# Designing a minibinder against an acyl-CoA thioester hydrolase

The target was an acyl-CoA thioester hydrolase from Pseudonocardiaceae.

Target sequence: MTDRRAIAEMPLRVRYHECDGQGVVFNAHYLAYVDMAAFEVEKALFGSHRDFLATGLDLVVAESNLRYHAPCRFDDELVVSAFLTHLGSTSLIFDHEIRRGALLTTEARVRYVFVDQKTFRPRQPPDEVRDRYLPFLPTPEHA

Starting binder: MIIIIEEFGVELEEDELEEYEKDDDDNAFYYVEKKGKYFFLKIDKDGKLLSLIVLDEDGNILALR

Predicted starting complex, target first:
Amino acid sequence: MTDRRAIAEMPLRVRYHECDGQGVVFNAHYLAYVDMAAFEVEKALFGSHRDFLATGLDLVVAESNLRYHAPCRFDDELVVSAFLTHLGSTSLIFDHEIRRGALLTTEARVRYVFVDQKTFRPRQPPDEVRDRYLPFLPTPEHA
Amino acid sequence: MIIIIEEFGVELEEDELEEYEKDDDDNAFYYVEKKGKYFFLKIDKDGKLLSLIVLDEDGNILALR
Repeated sequence: MTDRRAIAEMPLRVRYHECDGQGVVFNAHYLAYVDMAAFEVEKALFGSHRDFLATGLDLVVAESNLRYHAPCRFDDELVVSAFLTHLGSTSLIFDHEIRRGALLTTEARVRYVFVDQKTFRPRQPPDEVRDRYLPFLPTPEHA
Repeated sequence: MIIIIEEFGVELEEDELEEYEKDDDDNAFYYVEKKGKYFFLKIDKDGKLLSLIVLDEDGNILALR
């Protein structure tokens, strides 16, 4: 039994325009799926993307890595999960899983940096913002 | 150290870069605004550019590598 819990799980159905002529999702769309799940995290923690932005902050991708295990196809029903794996002074890391049922099709690891919404300068989030993420940090495997 | 990003016609010198985070492997994360764009860089302990994000004035991604 894993003790980590996703901050968000976003169901999605693969649409025709996301696929090539054989019905297979173009790789670029997987990052888009991950980005959509990141908005679901803001909804889960802050109520909405707009409410997150009302804090004066934004999140910007600073680094991403995707690993593809199996293709996704037109009309597949997927779930995109977001797990918090790191919370630093100005950034955080989400691990994302894209699953078709029990099959892990794609993994992503994305570092986001907190920035001032207007200047995009990196900024340490205030405690009230940081505290929303803390319950989702994984428990150390053994202390 | 000078980082040249020819796609955007910029040269970034070490003294222009604002370090905002360092990870457990001593990779440093830098920010700089130049020529109306925002650059987010990951650089290893040896000075090698590991990743780059470039944003336009509105925060849209122009490059991701």

All structures and binding outcomes here were predicted from models of the binder with its target, and none were measured.

## The target loop from T119 to P122

The first design, Y31W/I53F, left predicted affinity about the same. Binder Y31, on strand 4, had lain against target F120, R121 and P122 and hydrogen bonded to the T119 backbone. Tryptophan kept that packing but bonded to the F120 backbone instead. On binder strand 6, F53 touched target V60 and V61, where isoleucine had touched V61 and A62, and binder L55 lost its contact with V60. The starting sequence remained the baseline.

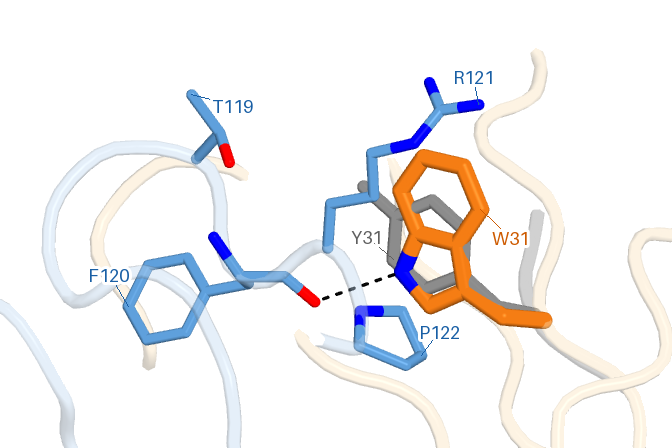
Y31W beside target T119, F120, R121 and P122, with the old side chain in gray, the new one in orange and target residues in blue. Dashes in these pictures mark polar contacts in a single prediction; the discussion ignores those that don't recur across predictions.

With Y31W alone, predicted affinity was higher, and this became the baseline. The hydrogen bond again moved to the target's F120 backbone. An indole offers a broad face for packing along with an NH donor, which probably suited this loop better than tyrosine did. The comparison also suggests that I53F had cancelled the benefit, perhaps by displacing binder L55 from target V60.

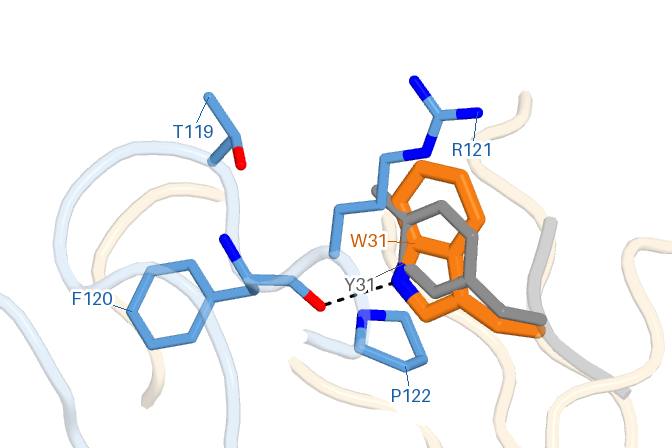
Y31W with target residues T119 through P122.

## Around target S91, R111 and E63

E21Q/S51M/D58E was far less likely to bind, by the model, and was dropped. Binder E21, on strand 3, had hydrogen bonded to target T90 and S91, while S51 only grazed target A62 and E63, and D58 only grazed F120. The variant could not be placed reliably, so its contacts were unknown. Removing a negative charge near target R111 or crowding in a methionine could have hurt, but the mutations were not separated.

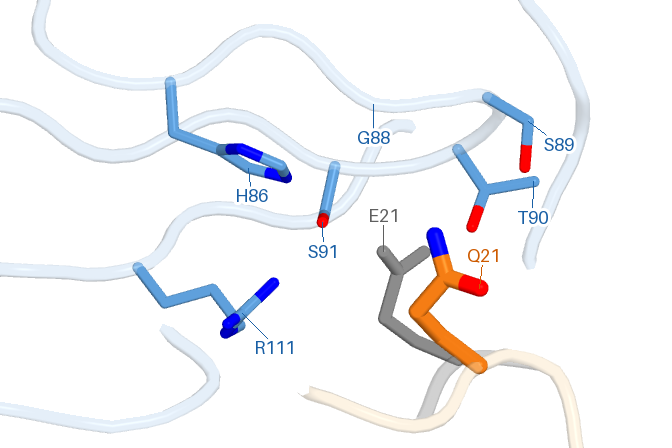
E21Q, with the variant laid onto the earlier design's pose, near target T90, S91 and R111.

K42T lowered predicted affinity and was not kept. On binder strand 5, K42 had packed against target E63 and formed a salt bridge with it. The model gave no dependable pose for the variant, but a short, neutral threonine would presumably lack both the reach and the charge for that pairing.

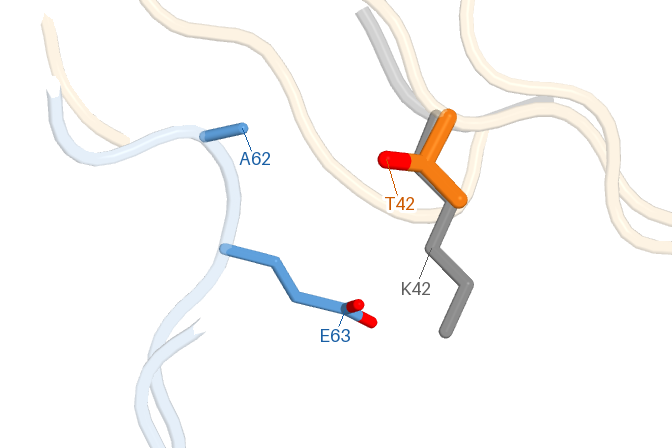
K42T near target A62 and E63.

Predicted affinity increased with E21D/Y38H, which became the baseline. Binder D21 gave up the hydrogen bond to target T90, kept the one to S91, packed against that serine and formed a salt bridge with R111. The shorter acid may have positioned its charge better. On strand 5, binder H38 kept tyrosine's contact with target F120 and replaced its packing on T119 with a hydrogen bond to that residue's backbone. Binder F29 also gained contact with target A62, while I53 lost V61. Either mutation could have supplied the gain.

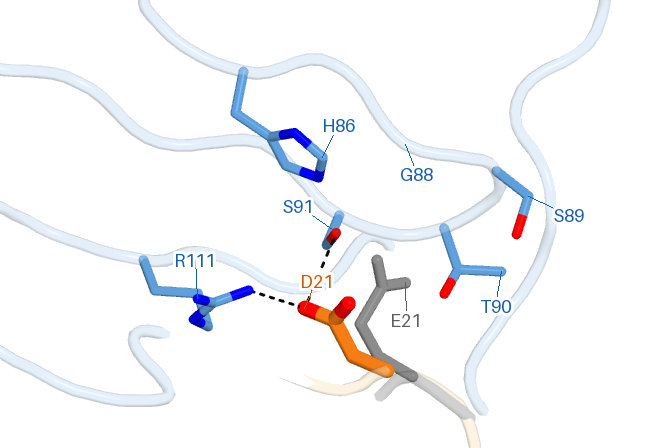
E21D with nearby target residues, including T90, S91 and R111.

## The target strand from V60 to S64 and its surroundings

Y20F/I53T was predicted to be advantageous and was carried forward. On strand 3, binder F20 kept tyrosine's backbone hydrogen bond to target T90 and its packing on V113 and P122, so the hydroxyl appeared dispensable. T53 traded isoleucine's packing on target A62 for a hydrogen bond to the V61 backbone, and binder L55 gained contact with target F120. Threonine suits a strand and can satisfy an exposed backbone group, a plausible explanation, although neither mutation was tried alone.

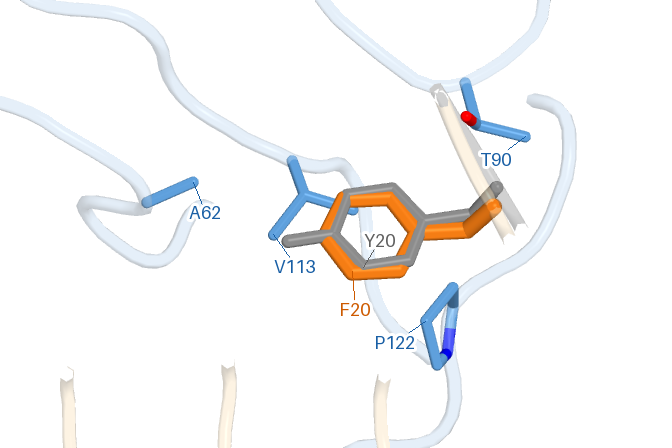
Y20F among target A62, T90, V113 and P122.

E57K made no appreciable difference to predicted affinity. This binder loop position only brushed target F120 with either charge. Binder D21 picked up packing against target R111, but the baseline stayed as it was.

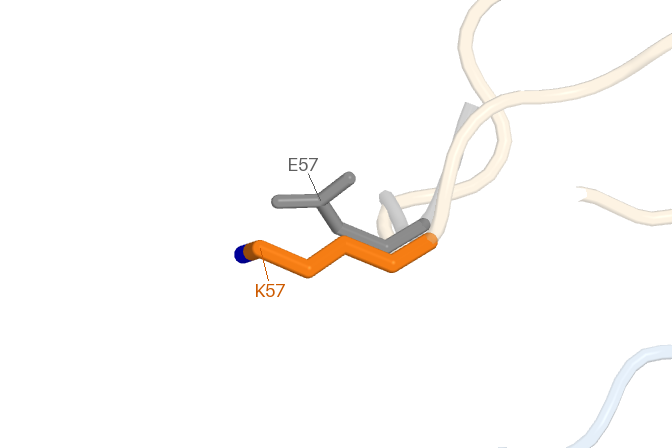
E57K, with no target residue close enough to be drawn.

For V32A/D44S/L64H, predicted affinity was higher, and all three mutations entered the baseline. Binder L64, on strand 7, had packed against target V61. Histidine kept that contact, added packing on E63 and hydrogen bonded to target S64, as a ring with polar nitrogens can. Binder positions 32 and 44 had no persistent target contact before or after. L64H was therefore the likeliest contributor, though indirect effects from the others could not be excluded.

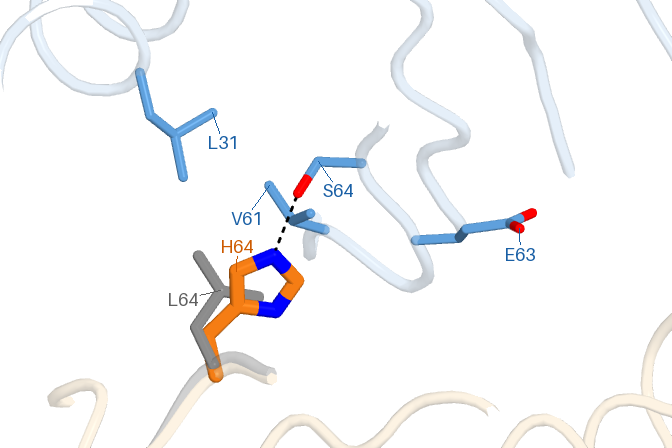
Binder L64H with target L31, V61, E63 and S64.

E7D was predicted to be tolerated, without improving on the baseline. It shortened an acidic side chain in a binder loop, and neither version engaged the target consistently.

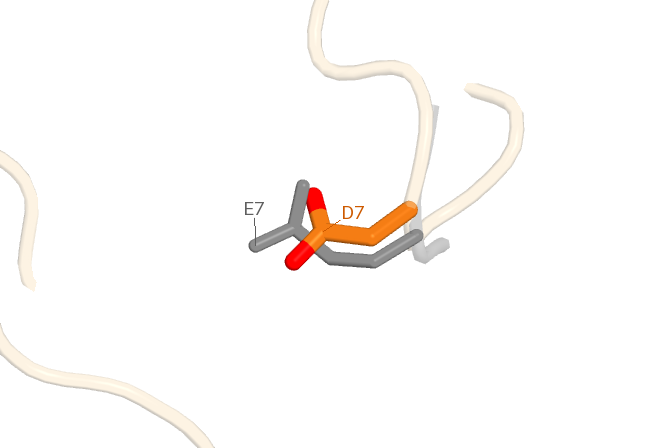
E7D, shown without any target residue in range.

Predicted affinity held steady with I2T/E6D/A28V, which was not adopted. These binder positions, on strand 1, a loop and strand 4, made no lasting target contact in either form. Binder F20 gained packing on target A62, to no evident benefit.

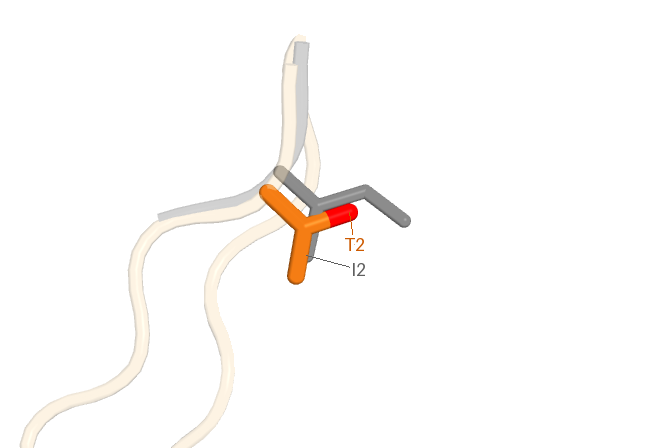
I2T, with no target residue near enough to show.

E57K, tried on the updated baseline, again left predicted affinity unchanged and was set aside. Lysine skimmed target F120 just as glutamate had. The contact between binder F20 and target A62 appeared here too, so it was not specific to either set of mutations.

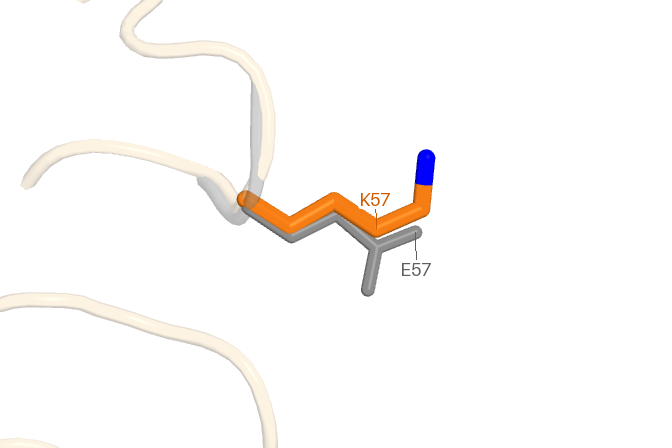
The E57K mutation, with no target residue within drawing range.

## Target R111, A62 and the surrounding surface

D21N was predicted to be damaging and was discarded. Binder N21 kept the hydrogen bond to target S91 but lost the salt bridge to R111, and binder E18 stopped packing against target R121. Asparagine is nearly the same size as aspartate, so this single mutation pointed to the negative charge as the useful feature. That reading also fit the earlier loss with the design containing E21Q.

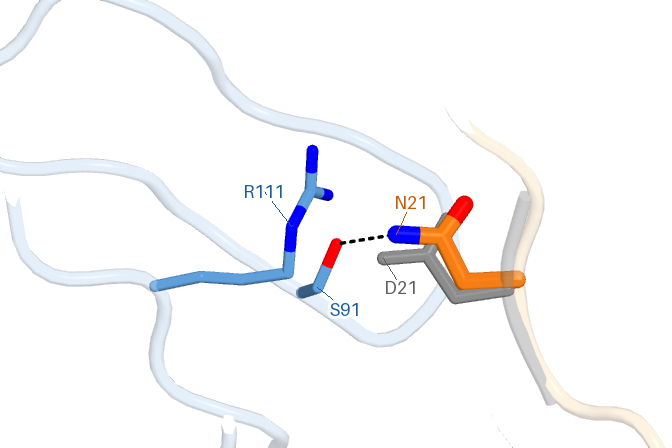
D21N beside target S91 and R111.

E19Q/K48E/E57K was about as likely to bind as the baseline, by the model, and did not replace it. Binder positions 19 and 48 had no stable target contact, and position 57 stayed at the fringe of target F120. Unlike the charge at position 21, these charges had no steady partner on the target, which may explain the indifference.

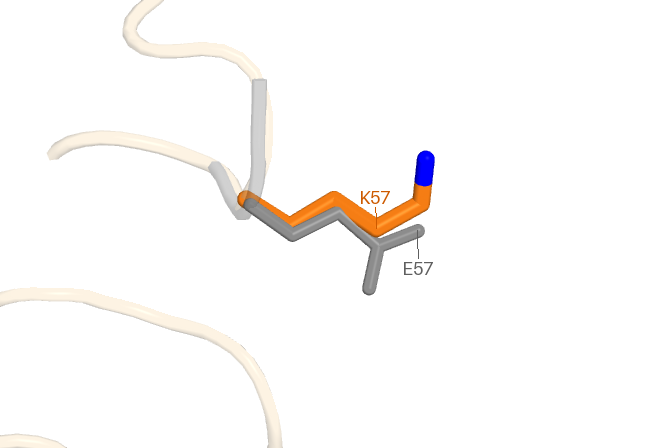
E57K from this design, with no target residue close enough to appear.

With F29W, predicted affinity decreased sharply, and the baseline kept phenylalanine. On strand 4, binder W29 packed against the same target residues, A62, E63 and R111, but other contacts shifted. Binder K42 lost its packing on target E63, and E18 lost its packing on R121. The hydrogen bond from binder T53 moved from the target's V61 backbone to that of A62, while H38 regained one to the T119 backbone. The larger ring may have pushed the surfaces out of alignment, though these contacts alone did not explain so large a drop.

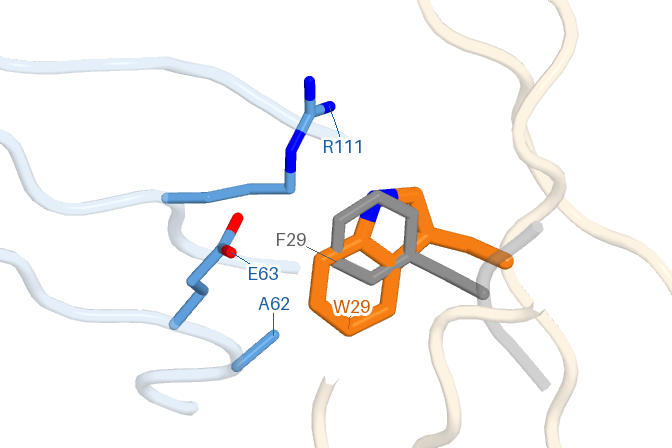
F29W against target A62, E63 and R111.

D15K/A28V had a neutral effect on predicted affinity and was left out. Neither the charge reversal in a binder loop nor the bulkier residue on strand 4 created a steady target contact.

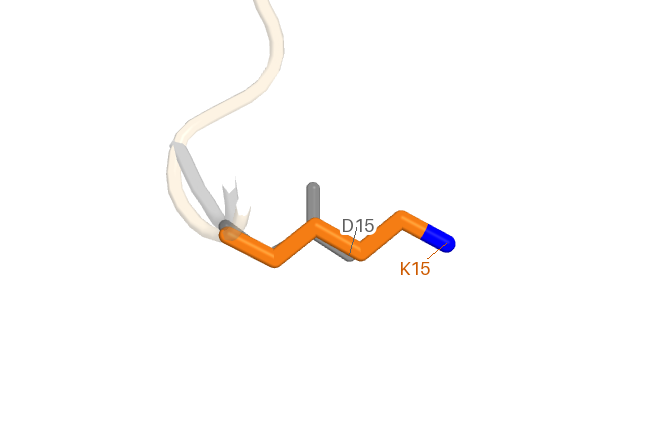
D15K, with no target residue close enough to include.

I4V/E6D was predicted to be tolerated but offered no reason to change the baseline. Both mutations trimmed binder side chains, on strand 1 and in a loop, that had no regular contact with the target.

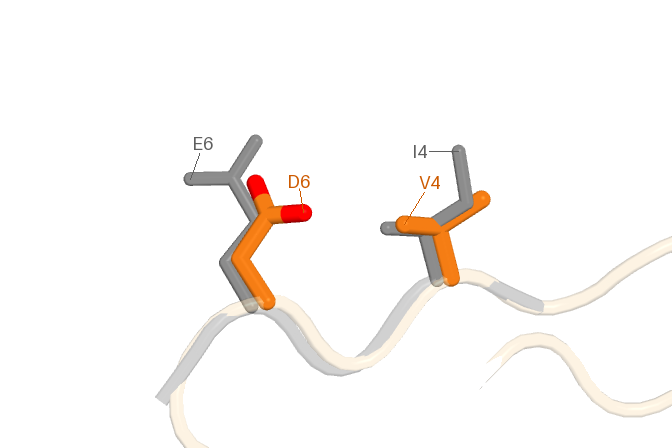
I4V and E6D, with no target residue in drawing range.

Predicted affinity was similar for E13P/I43V, so the baseline stood. Proline can disrupt a strand, but at binder position 13 on strand 2 it carried no evident cost in this pair. Neither that position nor position 43 on strand 5 held a target contact before or after.

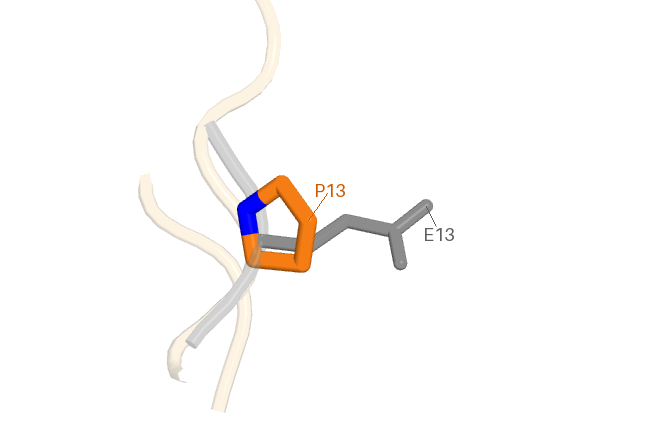
E13P, with no target residue nearby to draw.

## The whole interface

The best design carried Y20F/E21D/Y31W/V32A/Y38H/D44S/I53T/L64H. Its predicted affinity was far higher than that of the starting binder, and its interface was modelled with confidence.

Final binder: MIIIIEEFGVELEEDELEEFDKDDDDNAFYWAEKKGKHFFLKISKDGKLLSLTVLDEDGNILAHR

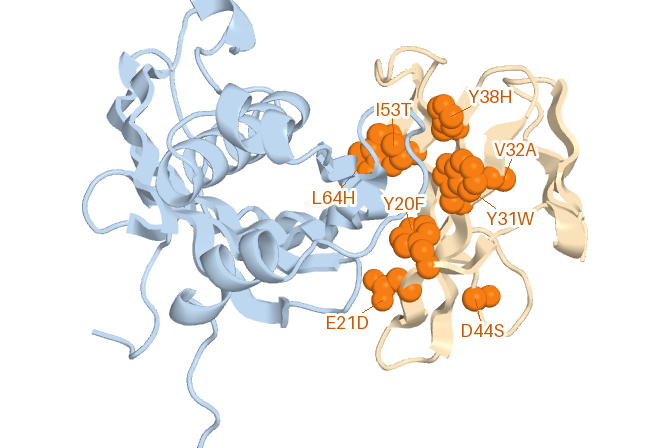
The final complex, with the target in pale blue, the binder in pale orange and side chains that differ from the start as orange spheres.

The predictions favored aromatic and aliphatic side chains over the target's hydrophobic surface. Binder W31 covered target F120, R121 and P122, F20 lay on V113 and P122, and H38 touched F120. Binder F40 packed against V60, V113 and V115, and L55 against V60 and F120, although those two positions were never varied.

They also favored matched charges: an acid at binder position 21 for target R111 and lysine at 42 for E63, with the unvaried E18 pairing with R121. Along the target strand, the favored designs had hydrogen-bonding side chains, binder T53 for the V61 backbone and H64 for target S64, though each arrived with other mutations.

The changes to avoid, by these predictions, were neutralizing binder position 21, replacing K42 with a short neutral residue, enlarging F29 to tryptophan and probably placing a bulky aromatic at 53. Mutations confined to positions with little or no target contact left predicted affinity about the same.